# Recognising a Tail Terminator: A Case Study of a Helical Minibinder

Tail terminator proteins are best known from phages, where they cap the finished tail tube. The target here is a tail terminator from Corynebacterium, and the sequence shown may be only one domain of it. The binder is a minibinder of 65 residues, largely helical. The structures are models, and every ranking of binding rests on a computed prediction rather than a measurement.

Target sequence: MPDYGTVGWQHAHPEFALQVAEYLHSRGIVADPHGEQRDERTAVYLNELPAAPDRAVCVFGVRRDHYTSDSNPTIRFSLAHRAAPGDVLDAEHLAELTFLALHDQTDLRLTADQTLLVCRQVVSDPALRDGNNRWVRVDTYQALAAVPNTLS

Starting binder sequence: HELIRRFFEDPRIRRLLRKGATEEQMFRMFLIMNGLDDELSEEEKREEFKELVAELRRVAREMRQ

Predicted starting complex, target first:
Amino acid sequence: MPDYGTVGWQHAHPEFALQVAEYLHSRGIVADPHGEQRDERTAVYLNELPAAPDRAVCVFGVRRDHYTSDSNPTIRFSLAHRAAPGDVLDAEHLAELTFLALHDQTDLRLTADQTLLVCRQVVSDPALRDGNNRWVRVDTYQALAAVPNTLS
Amino acid sequence: HELIRRFFEDPRIRRLLRKGATEEQMFRMFLIMNGLDDELSEEEKREEFKELVAELRRVAREMRQ
Repeated sequence: MPDYGTVGWQHAHPEFALQVAEYLHSRGIVADPHGEQRDERTAVYLNELPAAPDRAVCVFGVRRDHYTSDSNPTIRFSLAHRAAPGDVLDAEHLAELTFLALHDQTDLRLTADQTLLVCRQVVSDPALRDGNNRWVRVDTYQALAAVPNTLS
Repeated sequence: HELIRRFFEDPRIRRLLRKGATEEQMFRMFLIMNGLDDELSEEEKREEFKELVAELRRVAREMRQ
């Protein structure tokens, strides 16, 4: 059996990406990640942005720092913010909403089962057009997660 | 160290310390909040950790009074 306790980035905490999406929904920024993703609300996706709907946020690129204890991993994740065609300001506005919800937060409860001791934006890339003339802005965050038995 | 001292002046950090945040948790928060996690080598982190722990213990004694 592989030894999963050795050093190296462990990619994929699918529960963490969903927890971020649930948090953003609780703040009114995106649709319910458990529900239907329709054009009337900002859609939310995990790991990949689909071709439709146009306006969407995708939580992706989740990875852990291998030097962090198992109970308090340092996590990086990215948000892609895509606007309807031709509207770069909408992509930047959407990115500002997520920034206000995530940046410089301490003791941030994403869900009942996940708290971030700290979360900070570490990269903000300029919006670029995709192949369908939709503007996409990608921001990257770094956080220190707390497991339930650390700070009850 | 000015960054470490300012870190422990933040009331959010003091609240987490009162709630039982560990020395390692505090150090990791310090690195992230100051943008140092990618900037310091492992050797530099070990040295910075020692300095942070010294200040943490001073502040914790203050808070118990």

The site on the target combines strands and loops. Its strand residues include Arg76, Asp104, Thr106, Leu117, Val118, Gln142, Ala143 and Leu144; its loops contribute Asp65, Asp70, Asn72, Thr74 and Asp107, among others. It therefore offers a greasy strip, several acidic residues and some polar edges.

In the starting model, binder helix 2 faced the acidic part: Arg12 paired with target Asp104, Lys19 paired with Asp107, and Leu16 lay against Asp107. Helix 3 covered the greasy strip with Arg28, Met29, Ile32 and Met33, while its Gln25 hydrogen-bonded to Asn72. In the loop after helix 3, Asp37 hydrogen-bonded to Gln142 and Asp38 formed a salt bridge with Arg76. This starting design is the first parent; a variant replaces it only by ranking better.

## 1. A21L

The first variant carried one swap, A21L, in the binder loop between helices 2 and 3. It ranked about level with the parent, which was kept. Ala21 had only grazed target Leu151, whereas Leu21 lay against Tyr4 and Leu117. The larger side chain found more surface, but the prediction gave no clear credit for it, and the contacts do not say why.

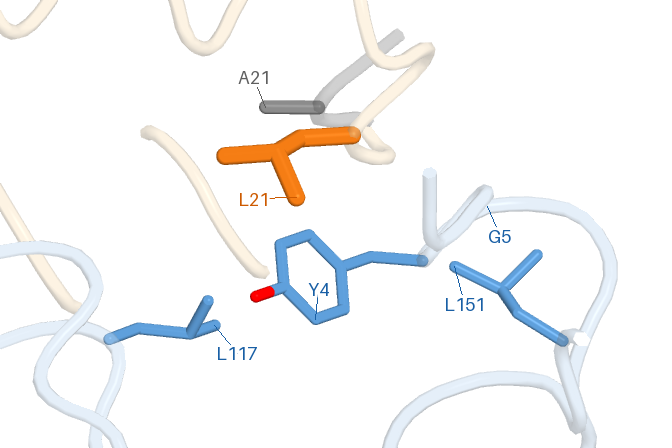
Close-up of A21L with target residues Tyr4, Gly5, Leu117 and Leu151; the old side chain is gray, the new one orange and the target's residues blue. The close-ups each come from a single predicted structure, whose polar contacts are dashed; the description keeps to bonds found in a majority of the models.

## 2. D37I

Here the swap was D37I, in the binder loop after helix 3. The variant ranked far worse, so the parent remained in place. Asp37 had hydrogen-bonded to target Gln142, although it also sat near Asp65, another negative charge. With Ile37 the model no longer placed the binder confidently, so no new contacts can be read. Isoleucine removes the like charge, but it cannot hydrogen-bond through its side chain, which may be why it suited this polar corner poorly.

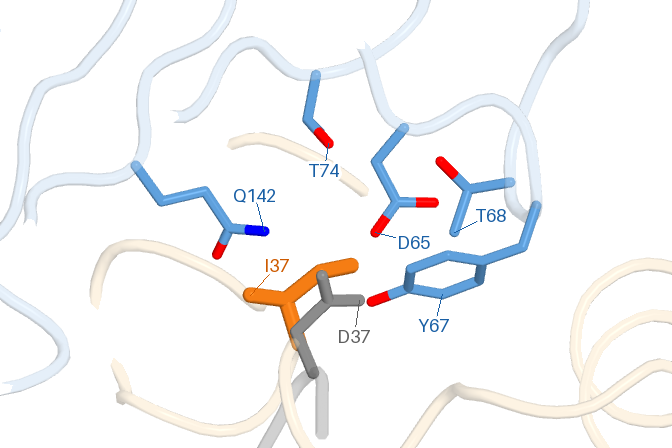
Close-up of D37I with target residues Asp65, Tyr67, Thr68, Thr74 and Gln142.

## 3. R12H

R12H changed a residue on binder helix 2. This variant also ranked far worse, and the parent was retained. Arg12 had formed a salt bridge with target Asp104, hydrogen-bonded to that residue's backbone and rested against Thr106. The model with His12 was too uncertain to show what replaced those contacts. Histidine is shorter and mostly uncharged at neutral pH, so a weaker answer to Asp104 is a likely reason.

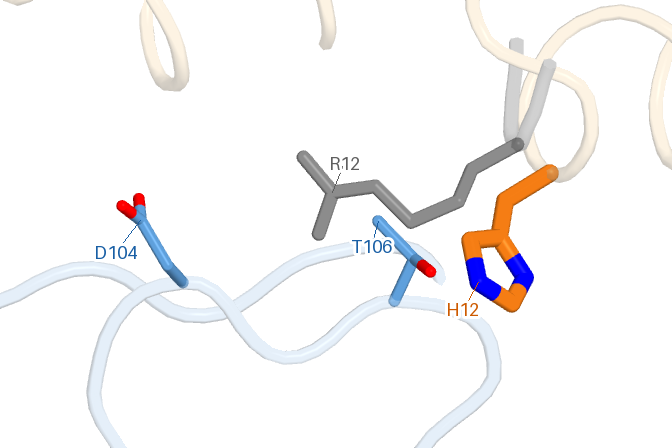
Close-up of R12H with target residues Asp104 and Thr106.

## 4. D37G + D38N

Two neighbouring loop swaps came together in this variant, D37G and D38N. It ranked worse, leaving the parent unchanged. Asp37 had hydrogen-bonded to target Gln142, and Asp38 had paired with Arg76. Gly37 made only slight contact with Gln142, and Asn38 only brushed Arg76 and Gln142. Asparagine has no charge with which to balance arginine, and glycine has no side chain, so both swaps could have contributed; their shares cannot be separated.

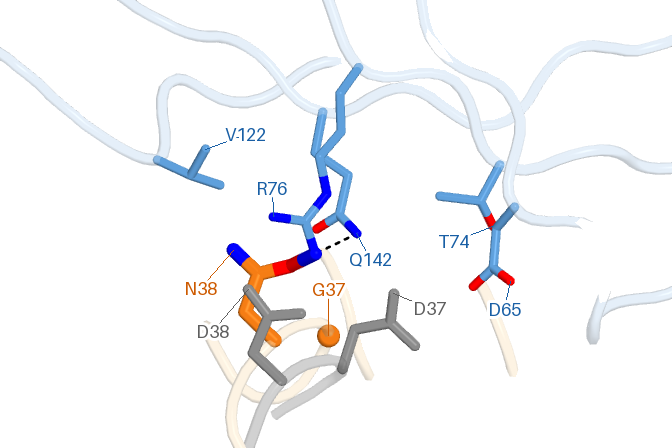
Close-up of D37G + D38N with target residues Asp65, Thr74, Arg76, Val122 and Gln142.

## 5. I32V

I32V trimmed a side chain on binder helix 3. The result ranked worse than the parent, which carried on. Ile32 had been in contact with target Val118, Gln142 and Leu144. Val32 kept the first two but lost Leu144. Valine is as greasy in kind but smaller, so the likely cost was lost coverage of the hydrophobic strip.

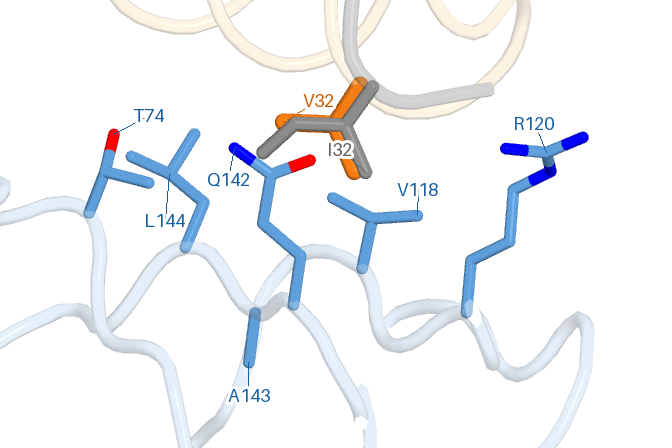
Close-up of I32V with target residues Thr74, Val118, Arg120, Gln142, Ala143 and Leu144.

## 6. L16Q + E42R

This variant joined L16Q on binder helix 2 to E42R on helix 4. It ranked worse, and the parent stayed. Leu16 had lain against target Asp107; Gln16 made only faint contact with Asp107 and Leu117. Residue 42 had no steady target contact either before or after. The polar glutamine may fit less well beside Leu117 than leucine did, but the pair does not reveal how much either swap mattered.

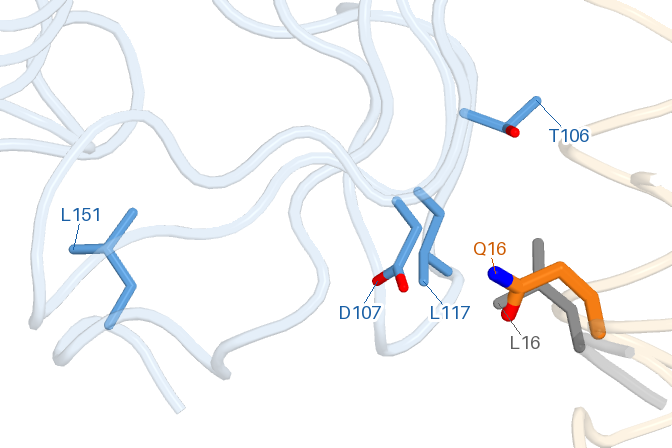
Close-up of L16Q, from the variant L16Q + E42R, with target residues Thr106, Asp107, Leu117 and Leu151.

## 7. R12Q + L16M

Both swaps in R12Q + L16M fell on binder helix 2. Again the variant ranked worse, so neither was carried forward. Arg12 had held target Asp104 by a salt bridge and a hydrogen bond to its backbone; Gln12 instead hydrogen-bonded to Thr106. Met16 kept the contact with Asp107 and added Leu117 and Leu151. Wider greasy contact thus did not rescue the pair. Neutral glutamine cannot replace arginine's charge, a plausible cause, though the two effects remain entangled.

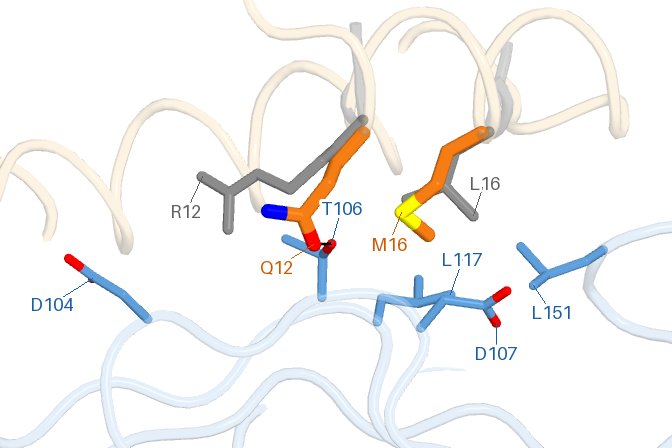
Close-up of R12Q + L16M with target residues Asp104, Thr106, Asp107, Leu117 and Leu151.

## 8. E42L

E42L stood alone on binder helix 4. The variant ranked worse, and the parent kept its glutamate. Neither Glu42 nor Leu42 had a steady contact with the target. What changed lay elsewhere: binder Asp38 lost its salt bridge with target Arg76. That loss fits the poorer ranking, but the contacts do not show how a swap at position 42 brought it about.

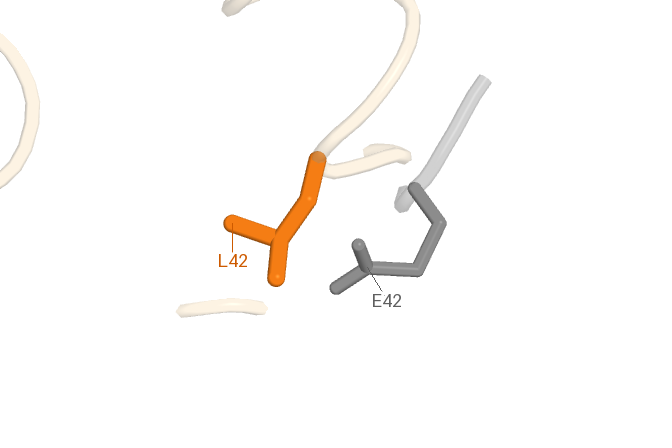
Close-up of E42L, with the old binder laid onto the new pose; no target residue is close enough to be drawn.

## 9. D37E

D37E kept the negative charge in the loop but lengthened the side chain. It ranked worse, and Asp37 remained in the parent. Asp37 had hydrogen-bonded to target Gln142 while sitting near Asp65. Glu37 still touched Gln142, but without the hydrogen bond, and its charge stayed close to Asp65. Repulsion between like charges, no longer offset by that bond, is a reasonable explanation.

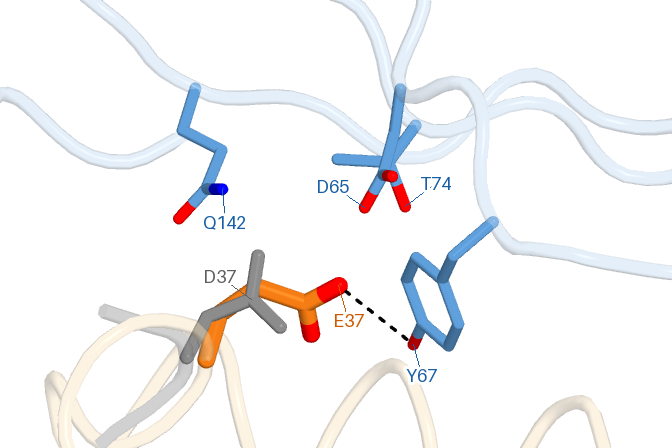
Close-up of D37E with target residues Asp65, Tyr67, Thr74 and Gln142.

## 10. M26N + R28K

Two swaps on binder helix 3, M26N and R28K, were combined here. The variant ranked far worse and was set aside in favour of the parent. Met26 had no steady contact with the target, while Arg28 had lain against Leu144. The new model was not reliable enough to assign contacts to Asn26 or Lys28. Since lysine keeps arginine's positive charge, charge loss cannot be the explanation; beyond that, the cause and each swap's share stay open.

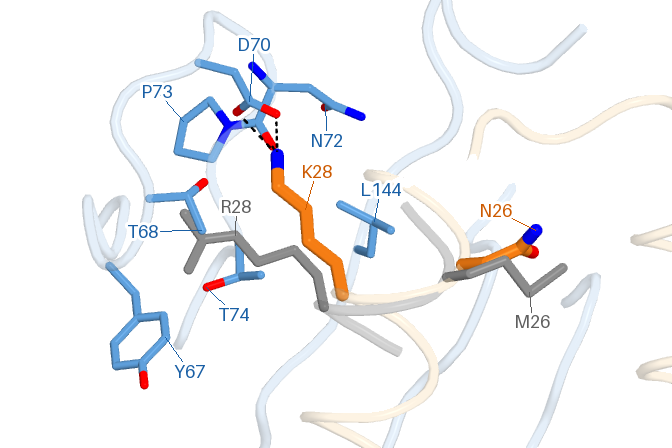
Close-up of M26N + R28K with target residues Tyr67, Thr68, Asp70, Asn72, Pro73, Thr74 and Leu144.

## 11. D38H + E42F

D38H in the loop was paired with E42F on helix 4. This variant ranked worse, so the parent was unchanged. Asp38 had formed a salt bridge with target Arg76, which His38 only grazed. Phe42, like Glu42, had no steady contact. Elsewhere, binder Arg28 gained a hydrogen bond to Thr68 and Met29 reached Thr106, while Ile32 lost Gln142. Losing the negative charge opposite Arg76 probably hurt, but Phe42 may have played a part too.

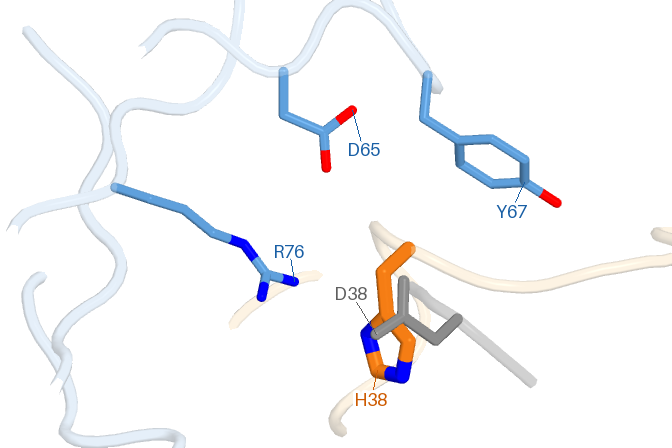
Close-up of D38H, from the variant D38H + E42F, with the old binder laid onto the new pose and target residues Asp65, Tyr67 and Arg76.

## 12. Q25H

On binder helix 3, Q25H replaced one polar side chain with another. The variant ranked worse than the parent, which held its place. Gln25 had hydrogen-bonded to target Asn72 and lain against both Asn72 and Leu117. His25 preserved the hydrogen bond and the contact with Leu117 but lost the packing against Asn72. The ring's different shape may fit less snugly, though the difference in contacts is small.

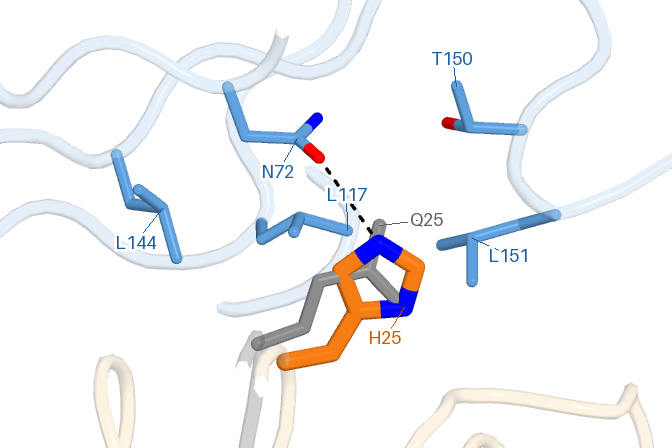
Close-up of Q25H with target residues Asn72, Leu117, Leu144, Thr150 and Leu151.

## 13. Q25F

The same position then received phenylalanine, as Q25F. This time the variant ranked far worse, and Gln25 stayed in the parent. The glutamine's hydrogen bond to target Asn72 had no possible counterpart in the side chain of Phe25, and the model lost confidence in how the binder sat. A bulky, purely greasy ring seems a poor match for a spot that borders polar Asn72 as well as Leu117.

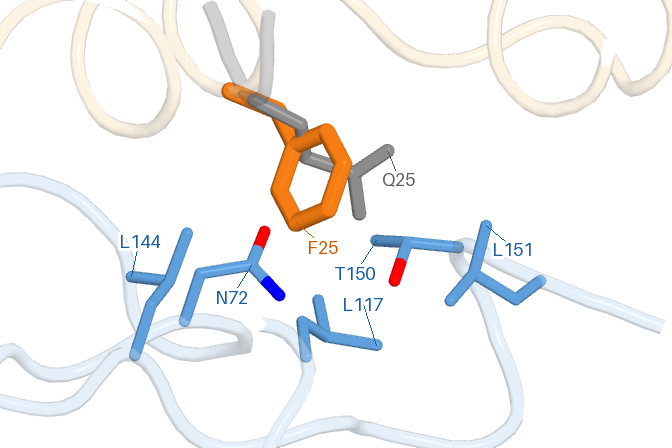
Close-up of Q25F with target residues Asn72, Leu117, Leu144, Thr150 and Leu151.

## 14. Q25W

Q25W placed a still larger aromatic side chain at this point on helix 3. It too ranked far worse, and the parent was kept. Gln25 had bridged polar Asn72 and greasy Leu117 on the target; for Trp25 no dependable placement emerged. Tryptophan can form a hydrogen bond, so missing polarity is not the whole answer. Its size is the likelier difficulty.

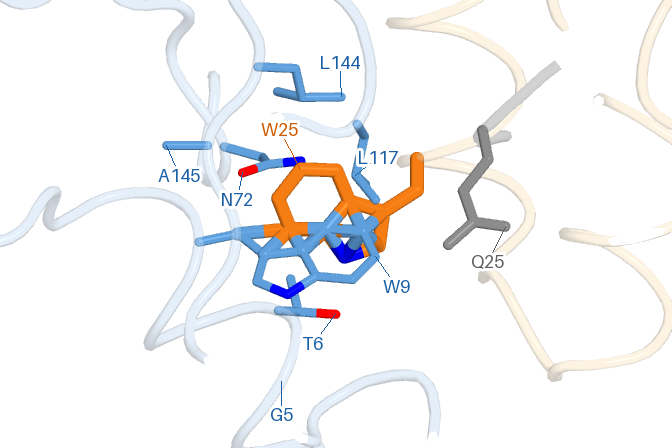
Close-up of Q25W with target residues Gly5, Thr6, Trp9, Asn72, Leu117, Leu144 and Ala145.

## 15. R28K + D37Y

R28K on binder helix 3 was joined with D37Y in the following loop. The variant ranked better, and both swaps passed into a new parent. Arg28 had only lain against target Leu144; Lys28 kept that contact, formed a salt bridge with Asp70 and hydrogen-bonded to the backbone of Asn72. Asp37 had sat near like-charged Asp65, whereas Tyr37 hydrogen-bonded to Asp65 and lay against Thr74 and Gln142. Turning a charge clash into a hydrogen bond probably helped, but the gain belongs to the pair.

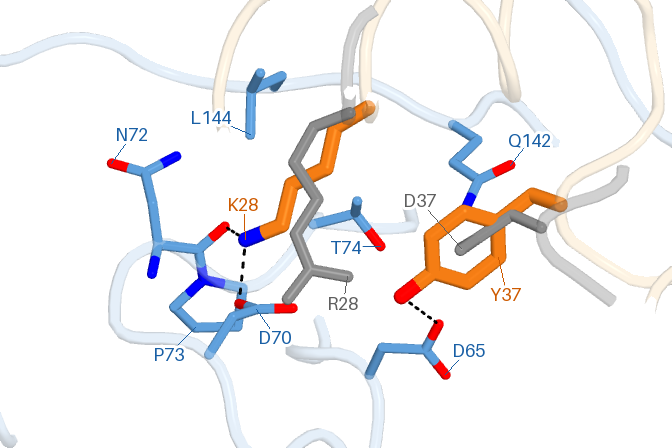
Close-up of R28K + D37Y with target residues Asp65, Asp70, Asn72, Pro73, Thr74, Gln142 and Leu144.

## 16. F30Y

F30Y added a hydroxyl group to a ring on binder helix 3. Measured against the parent with Lys28 and Tyr37, the variant ranked better and became the next parent. Neither Phe30 nor Tyr30 had a steady target contact. The one recorded change was at binder Glu24, which no longer sat close to like-charged Asp70 on the target. Less repulsion there might have helped, but the contacts do not explain the link to position 30.

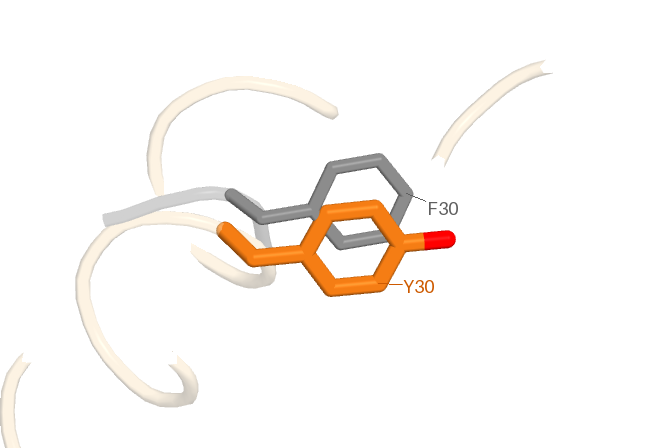
Close-up of F30Y; no target residue is close enough to be drawn.

## 17. M29A

M29A shortened a side chain in the middle of binder helix 3. The variant ranked better than the parent carrying Tyr30, and the swap was adopted. Met29 had touched target Leu117 and Val118; Ala29 kept only Val118. Around it, Lys19 gained contact with Asp107, Ile32 with Ala143, and Met33 with Asp104, though Met33 gave up Thr106. The smaller side chain may have let its neighbours settle closer.

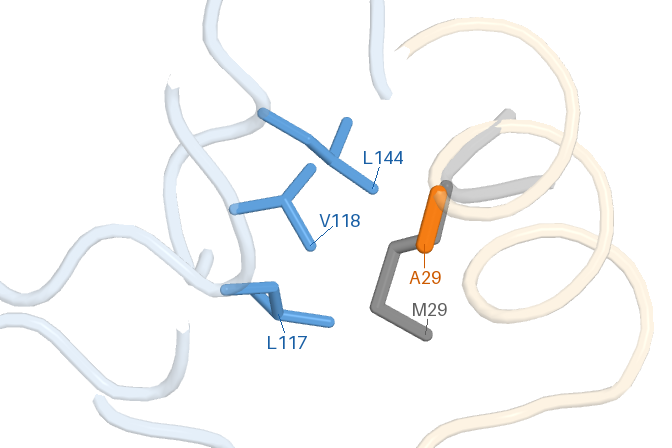
Close-up of M29A with target residues Leu117, Val118 and Leu144.

## The final design

The best design overall is the last parent, which carries R28K, F30Y, M29A and D37Y. It ranked far better than the starting design, and its modelled interface is confident.

Final binder sequence: HELIRRFFEDPRIRRLLRKGATEEQMFKAYLIMNGLYDELSEEEKREEFKELVAELRRVAREMRQ

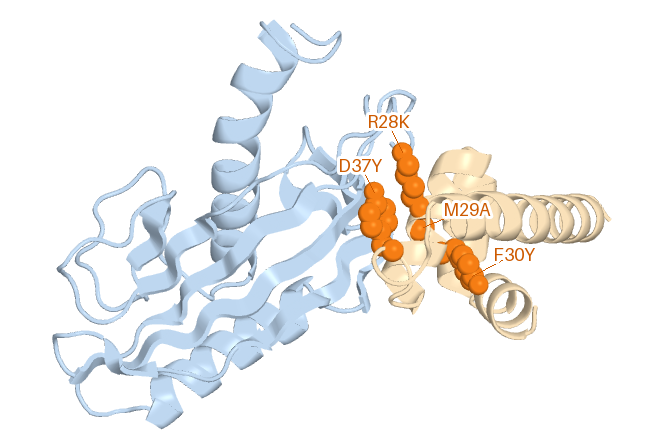
The whole final complex, with the target pale blue, the binder pale orange and the side chains that differ from the start shown as orange spheres.

## What this target wants from a binder

The predictions favor positive charge on helix 2, facing the target's acidic residues. Arg12 is the clearest case: it holds Asp104, and neither histidine alone nor glutamine in a pair ranked as well. In the final model, Arg15 and Lys19 both pair with Asp107. Leucine is the safer choice at position 16, although both alternatives arrived alongside other swaps.

Helix 3 calls for side chains of graded size. Ile32 should keep its full bulk over the greasy strip, since valine ranked worse, while alanine is favored at position 29. Gln25 should stay: histidine ranked worse, and phenylalanine and tryptophan far worse. Lysine at 28 looks well matched to Asp70, but it succeeded only together with Tyr37 and failed alongside Asn26. Tyr30 is favored for reasons the contacts leave unclear.

In the loop, position 37 favors a side chain that is uncharged yet able to hydrogen-bond, with tyrosine the best seen, again in company with Lys28. Removing the charge was not enough, as isoleucine and glycine showed, and glutamate kept the clash with Asp65. Asp38 should remain negative opposite Arg76, a lesson softened by the paired swaps there. Glu42 is best left alone; in the final model it lies against Tyr67.

Overall, the predictions advise against acidic side chains near Asp65 and Asp70, lost charge pairs at Asp104 and Arg76, and large aromatic rings beside Asn72. They also caution that more contact does not guarantee a better rank: Leu21 gained surface without clear benefit, while Ala29 gave some up and ranked better.